# Designing a minibinder for tubulin-specific chaperone A

Target, arthropod tubulin-specific chaperone A: MADPRVRQIFIKSGVVKRYAKEKISYEKEAEKEKQRLEKFRRENRDEHDIKKQEEVIQENLMMIPDCQRKLRAAYDELNDMLKNEKDLEEKDEYIKAKDVLKEAEPELA

Starting binder: RIIVDDPARARRVLRDIPQHRALRELAEGRASDVTIEPDAVTARADGRRFNTFVDAVETDDDGNTIIYFDGFYIRVDPD

Modelled complex:
């Protein structure tokens, strides 16, 4: 990769994509673990198993706000970089970064 | 061979959660059945497969794989 600015756009795009995917992963895992907890309760599982399952759910839920804050920061940083480096707008990395921002927008909630 | 450019940062940012397990195992030289994709690393541990999303993957001039995550990178030399 020859131009340091193009390399930075490439890396920052990856960071935005990662935080968006991680947020989705935490949300999906928390939902899956809630369904498992319901199953444990229907089966009258031991109170220790129930409590342990509740802790797993809480751990995943606690990761989401931190991930959202990091996603917002990464989104803003990439967006600012694209505004400052408009002379690169025809580069593949720049075009893809705009798509990354668009695709990540719903996860900014 | 596995090289981590900033081991202190890797220890700080790689948490003990399933979402970081594959990259943690790779960074510590314990990974098996490793698959490296442009946006993720998969590895086997405890009889189970784990997947870690990463910031980027590229190949350097020497053919090494460079995996970027949260401010550090891992260099994996070719087999």
């Amino acid at each position: 990769m020859a131009d340091p600015r193009v390399r930075q756009i490439f890396i920052k795009s990856g960071v935005v994509k990662r935080y968006a995917k991680e947020k989705i992963s935490y949300e999906k895992e928390a939902e899956k673990e809630k369904q498992r907890l319901e199953k444990f309760r229907r089966e009258n599982r031991d109170e220790h198993d129930i409590k342990k399952q509740e802790e797993v759910i809480q751990e995943n839920l606690m990761m989401i706000p931190d991930c959202q804050r990091k996603l917002r920061a990464a989104y803003d940083e990439l967006n600012d970089m694209l505004k400052n480096e408009k002379d690169l707008e025809e580069k593949d990395e720049y075009i893809k970064a705009k798509d990354v921002l668009k695709e990540a927008e719903p996860e900014l909630a | 061979r596995i090289i981590v450019d900033d081991p202190a940062r890797a220890r700080r940012v790689l948490r003990d959660i399933p979402q970081h397990r594959a990259l943690r195992e790779l960074a510590e030289g314990r990974a098996s059945d490793v698959t490296i994709e442009p946006d993720a690393v998969t590895a086997r541990a405890d009889g189970r497969r784990f997947n870690t999303f990463v910031d980027a993957v590229e190949t350097d001039d020497d053919g090494n794989t460079i995996i970027y995550f949260d401010g550090f990178y891992i260099r994996v030399d070719p087999d």

All structures and binding outcomes here are computational estimates, and none has been measured.

## 1. D16R

What does reversing a charge in a binder loop with D16R do?

The replacement is predicted to be neutral, so the starting design remains the parent, the one on which the next is built. Both aspartate and arginine only graze target E59, probably too lightly for their charge to matter.

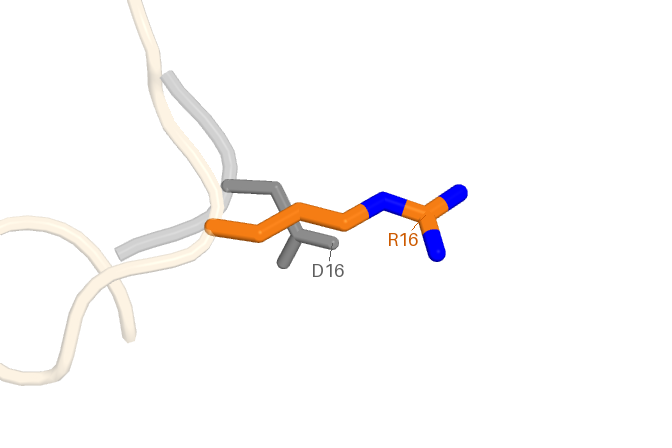
Binder D16R, with the old side chain gray and the new one orange; target residues, blue in other close-ups, are too distant to appear. Throughout, dashed lines are the polar contacts of just the one model drawn; the text goes by what most predictions agree on, which may be fewer bonds.

## 2. F53N

How does the binder fare with F53N on strand 4?

Predicted binding is weaker, and F53 stays. The phenylalanine rests against target K21, whereas asparagine hydrogen-bonds to K21 and lies against target R18. A broad ring covering the lysine's hydrocarbon stem seems to be worth more than this polar bond.

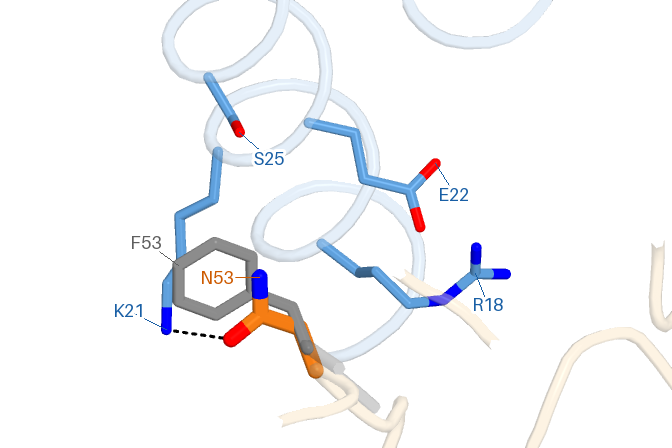
Binder F53N with target R18, K21, E22 and S25.

## 3. Y73E and D77E

What follows from pairing Y73E on binder strand 7 with D77E in a loop?

The pair gives a predicted gain and is carried into the new parent. Binder Y73 has no stable partner on the target, but E73 forms a salt bridge with target R7. Position 77 makes no lasting contact in either form. The new charge pair is the likelier cause, although neither replacement is tested alone.

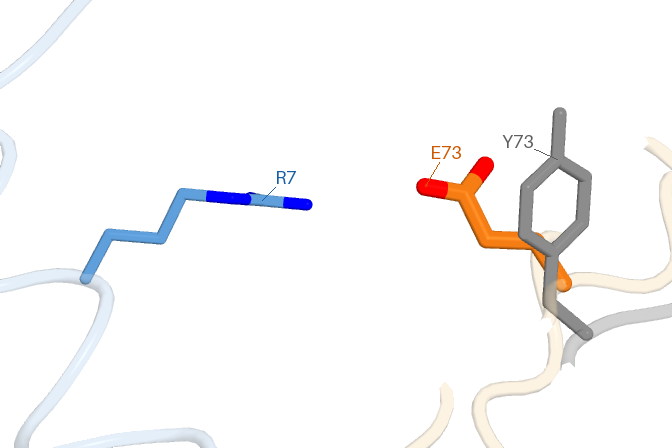
Binder Y73E with target R7.

## 4. E58N

What happens when E58N removes a charge from binder strand 5?

Predicted affinity is about the same, and the parent keeps E58. Asparagine gives up the salt bridge to target R7 but still leans on target F10. The bridge may be dispensable because binder E73 and Y68 also engage R7 in this parent.

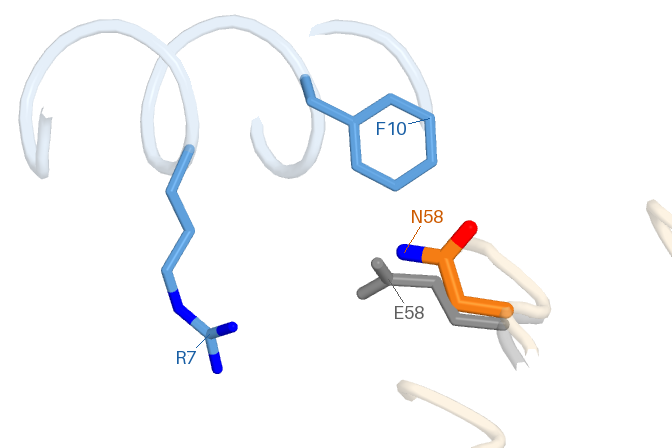
Binder E58N with target R7 and F10.

## 5. D55S

D55S removes a different acid from the same strand. What is its effect?

There is a large predicted loss, so D55 stays. The aspartate fits against G14, V15 and R18 on the target helix and forms a salt bridge with R18. Serine still meets G14 and V15 but offers R18 only a hydrogen bond. An added hydrogen bond from binder D70 to target Y19 does not compensate, suggesting that a charge held snugly against R18 matters greatly.

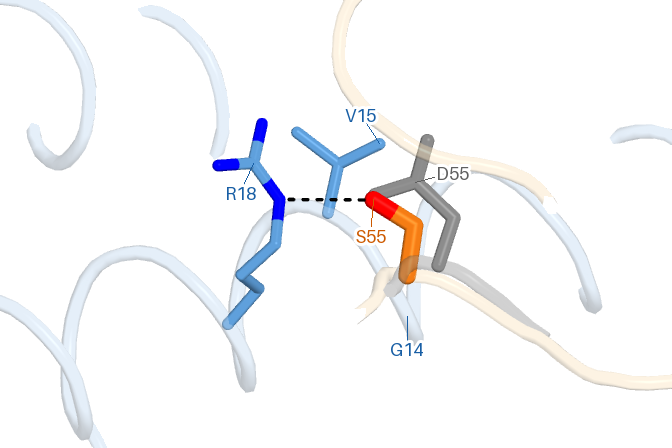
Binder D55S with target G14, V15 and R18.

## 6. Q19I and F53Q

How do Q19I in a binder loop and F53Q on strand 4 act together?

Predicted binding is far weaker, and neither is kept. Binder I19 lies against target E22, S25 and Y26 but lacks glutamine's hydrogen bond to Y26. Binder Q53 retains the ring's contacts with target R18 and K21 and loses E22. Elsewhere, binder D39 gains a salt bridge to target K17, and binder D70 a hydrogen bond to target Y19. Losing the ring is a plausible cause, given design 2, but Q19I may contribute.

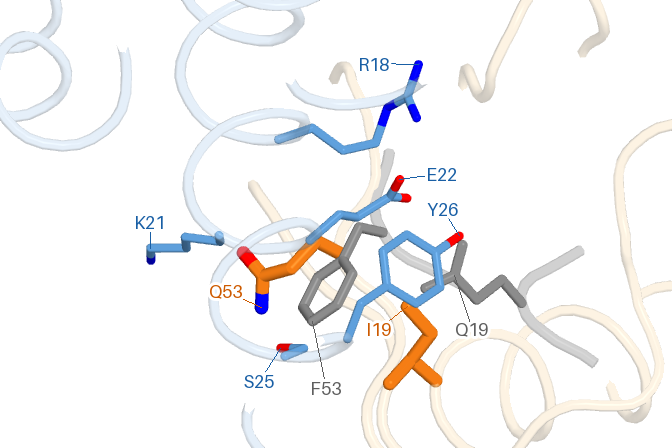
Binder F53Q and Q19I with target R18, K21, E22, S25 and Y26.

## 7. Q19A, V54L and F69L

What comes of combining the binder loop replacements Q19A and V54L with F69L on strand 6?

The combination is predicted to be deleterious, and the parent stands. Binder Q19 hydrogen-bonds to target Y26 and rests against it, while alanine hardly reaches it. Position 54 still skims target G14 and R18, and L69 contacts R18 as phenylalanine does. The clearest contact change is at position 19, but that does not establish which replacement is responsible.

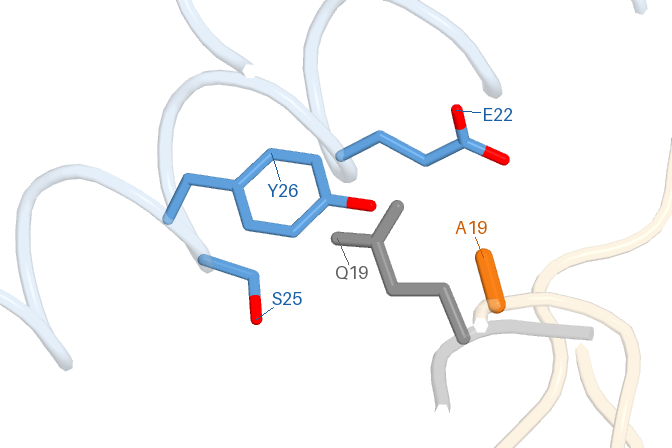
Binder Q19A with target E22, S25 and Y26.

## 8. Q19D, A45V and F53D

What if the binder takes two aspartates, Q19D and F53D, along with A45V on strand 3?

Predicted affinity is much lower, and all three are dropped. In the parent, binder Q19 engages target Y26, binder F53 covers target R18, K21 and E22, and binder A45 has no persistent contact. The variant cannot be placed reliably on the target, so its contacts are unknown. Trading a ring for a short acid near target E22 could both remove packing and add repulsion.

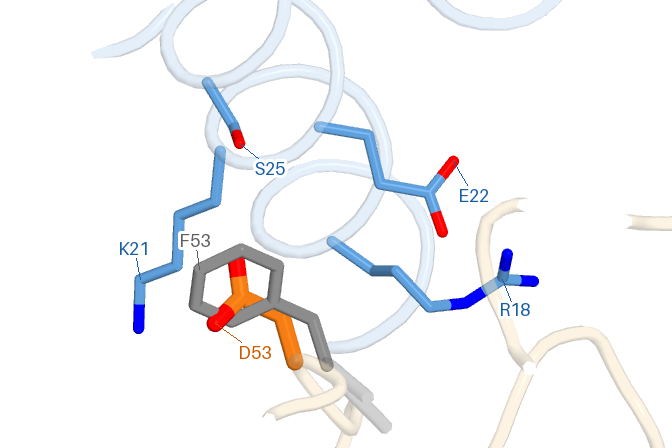
Binder F53D, overlaid on the parent's pose, with target R18, K21, E22 and S25.

## 9. D39Q, F53E and D55Y

How does the binder respond to D39Q in a loop plus F53E and D55Y on its strands?

The result is a large predicted loss, leaving the parent unchanged. No trustworthy arrangement of the complex emerges. The replacements remove the acids that pair with target K21 and R18, from positions 39 and 55 respectively, as well as the ring at 53. Tyrosine may also be too bulky beside target G14 and V15, but these effects cannot be separated.

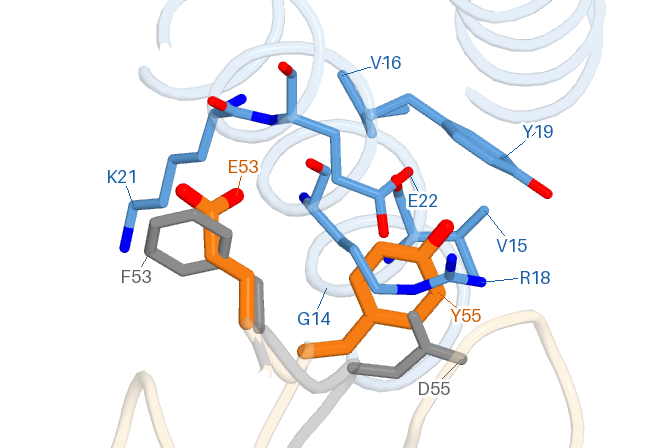
Binder D55Y and F53E, overlaid on the parent's pose, with target G14, V15, V16, R18, Y19, K21 and E22.

## 10. D39W

What does D39W alone do in its binder loop?

It lowers predicted affinity, and D39 is retained. Aspartate forms a salt bridge with target K21, which tryptophan merely brushes. Charge pairing appears more useful here than a large ring with little to rest on.

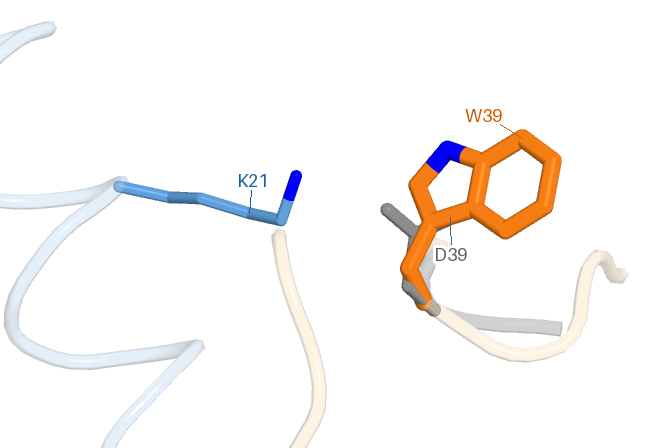
Binder D39W with target K21.

## 11. D55H, Y68Q and D70W

Where do the strand replacements D55H and Y68Q, with D70W in a loop, leave the binder?

Predicted binding is much weaker, and the set is discarded. In the parent, binder D55 pairs with target R18, binder Y68 hydrogen-bonds to target R7 and lies against I11, and binder D70 lightly touches target R18 and Y19. The variant's placement is too uncertain to give new contacts. Design 5 suggests that losing D55 could suffice, though the other replacements may add to the cost.

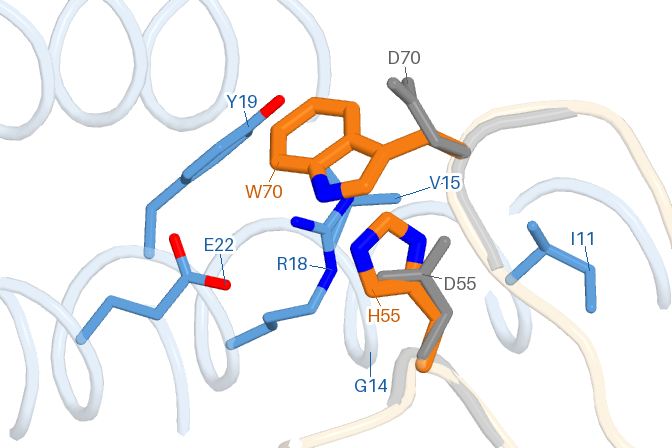
Binder D55H and D70W, overlaid on the parent's pose, with target I11, G14, V15, R18, Y19 and E22.

## 12. H20Y

What is the effect of exchanging one ring for another with H20Y in a binder loop?

Predicted binding is stronger, and this design becomes the parent. Histidine scarcely reaches target E22, whereas tyrosine lies against it and hydrogen-bonds to it. The longer, hydroxyl-tipped side chain probably spans the gap better. Nearby, binder Q19 gains a hydrogen bond to target S25, and binder F53 gives up its contact with E22.

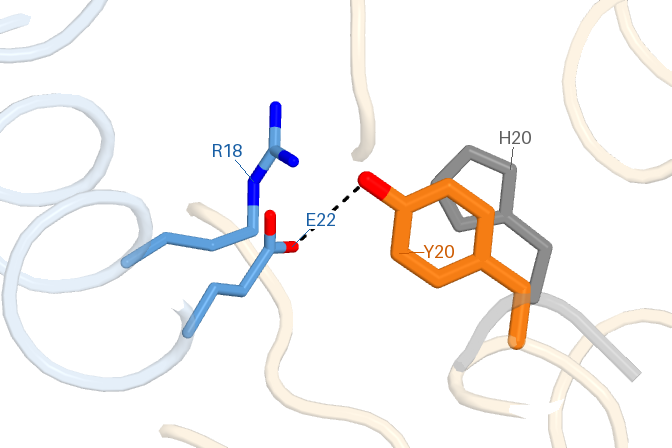
Binder H20Y with target R18 and E22.

## 13. D55S and F69Y

How does D55S behave when F69Y adds a hydroxyl on binder strand 6?

The pair is predicted to be strongly deleterious and is not kept. Binder Y69 stays against target R18 and adds hydrogen bonds to R18 and E22, while binder S55 again has a hydrogen bond in place of the R18 salt bridge. Binder Q19 loses its contacts with target E22 and S25, and binder Y20 its hydrogen bond to E22. Neutral partners for R18 seem a poor substitute for the acid, and Y69 may compete with Y20.

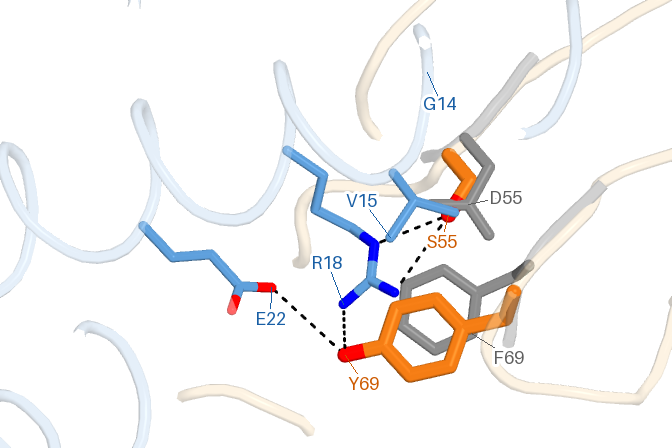
Binder D55S and F69Y with target G14, V15, R18 and E22.

## 14. D5T, Q19A and N51H

What results from D5T and Q19A in binder loops together with N51H on strand 4?

Predicted affinity is higher, and all three pass into the new parent. The contacts do not explain why. Positions 5 and 51 have no stable target partner before or after, and alanine trades glutamine's contacts with target E22, S25 and Y26 for a faint touch on Y26. Q19A also appears in design 7, with a predicted loss, so its own effect remains unclear.

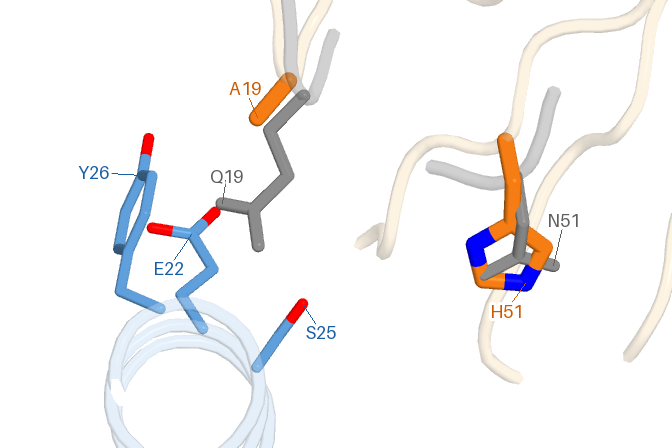
Binder Q19A and N51H with target E22, S25 and Y26.

## 15. I17T and Y20A

What happens when I17T and Y20A shrink two binder loop side chains?

A large predicted loss follows, and the parent stands. Binder Y20 now hydrogen-bonds to both target R18 and E22 and rests against E22, none of which alanine preserves. Threonine at 17 loses only a glancing contact with target Y26. The missing tyrosine is therefore the likelier cause, though it is not isolated.

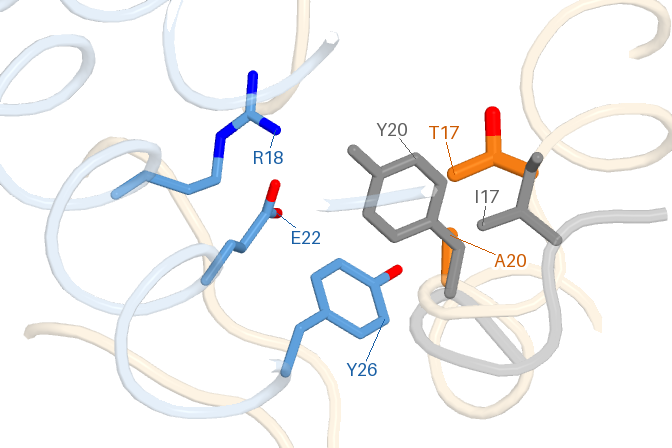
Binder Y20A and I17T with target R18, E22 and Y26.

## 16. D55N and D70W

How does the binder fare with the similarly shaped amide of D55N and the ring of D70W?

Predicted affinity is far lower, so both aspartates stay. In the parent, each forms a salt bridge with target R18, and binder D70 also hydrogen-bonds to target Y19. The variant has no dependable modelled position on the target. Removing both acids from R18 is a reasonable explanation, and tryptophan's bulk may contribute.

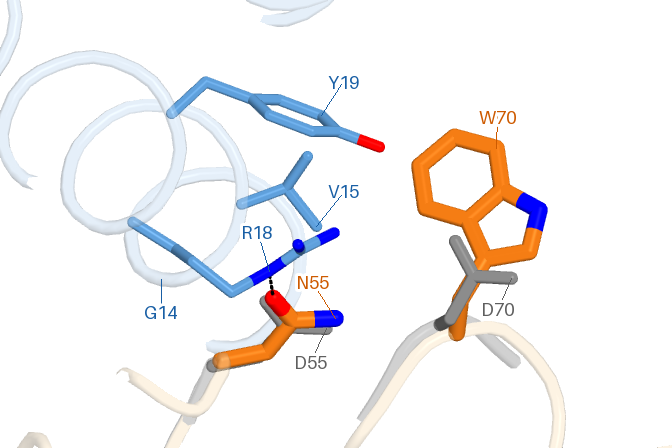
Binder D55N and D70W, overlaid on the parent's pose, with target G14, V15, R18 and Y19.

## 17. Y20D and V57I

What do Y20D in the binder loop and V57I on strand 5 do together?

They greatly weaken predicted binding, and neither is adopted. Aspartate loses tyrosine's contacts with target R18 and E22, and E22 may repel it. Position 57 loses a marginal contact with target F10, while binder D55 gains one with target G14. As in design 15, the evidence points toward the loss of Y20 without proving it.

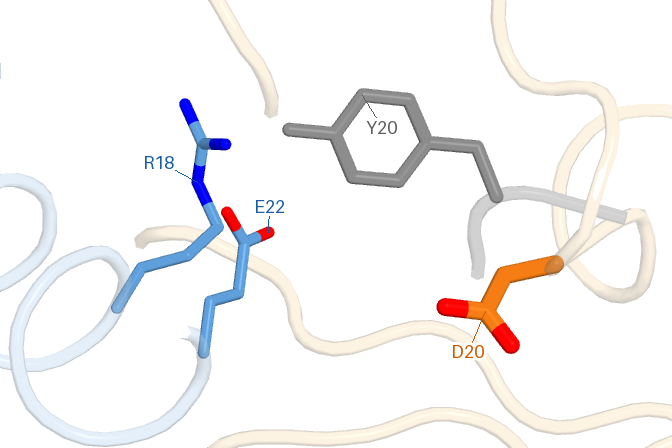
Binder Y20D with target R18 and E22.

## What this target wants from a binder

Design 14 is the best overall, carrying D5T, Q19A, H20Y, N51H, Y73E and D77E. Its predicted binding is far stronger than that of the starting design, and its interface is modelled with confidence.

Final binder: RIIVTDPARARRVLRDIPAYRALRELAEGRASDVTIEPDAVTARADGRRFHTFVDAVETDDDGNTIIYFDGFEIRVEPD

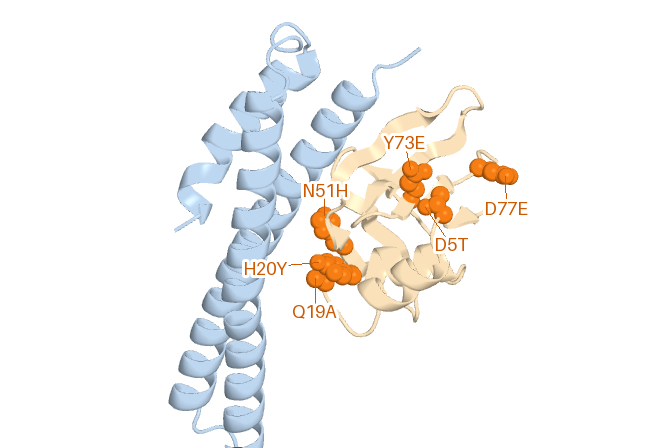
The whole final complex, with the target pale blue, the binder pale orange and side chains that differ from the start as orange spheres.

The predictions favor acids and aromatic rings arranged around target R18 and K21. The clearest preference is for aspartate at binder position 55, against target V15 and paired with R18. They also favor tyrosine at 20, hydrogen-bonding to target R18 and E22, phenylalanine at 53, covering target R18 and K21, and aspartate at 39, paired with K21. Binder F69 and D70 further surround R18, although neither is tested alone.

Further along the target, binder A56 rests on F10, binder Y68 engages R7 and I11, and binder E58 forms a salt bridge with R7 that appears dispensable. Binder E73 arrives with a predicted gain, but its bridge to R7 is not among the final design's contacts.

The predictions argue against removing the charge at binder position 55, placing bulk instead of an acid at 39, or exchanging the ring at 53 for a polar side chain. Designs with a short side chain at 20 are also disfavored. In these models, extra hydrogen bonds elsewhere do not make up for losing the salt bridge between binder D55 and target R18.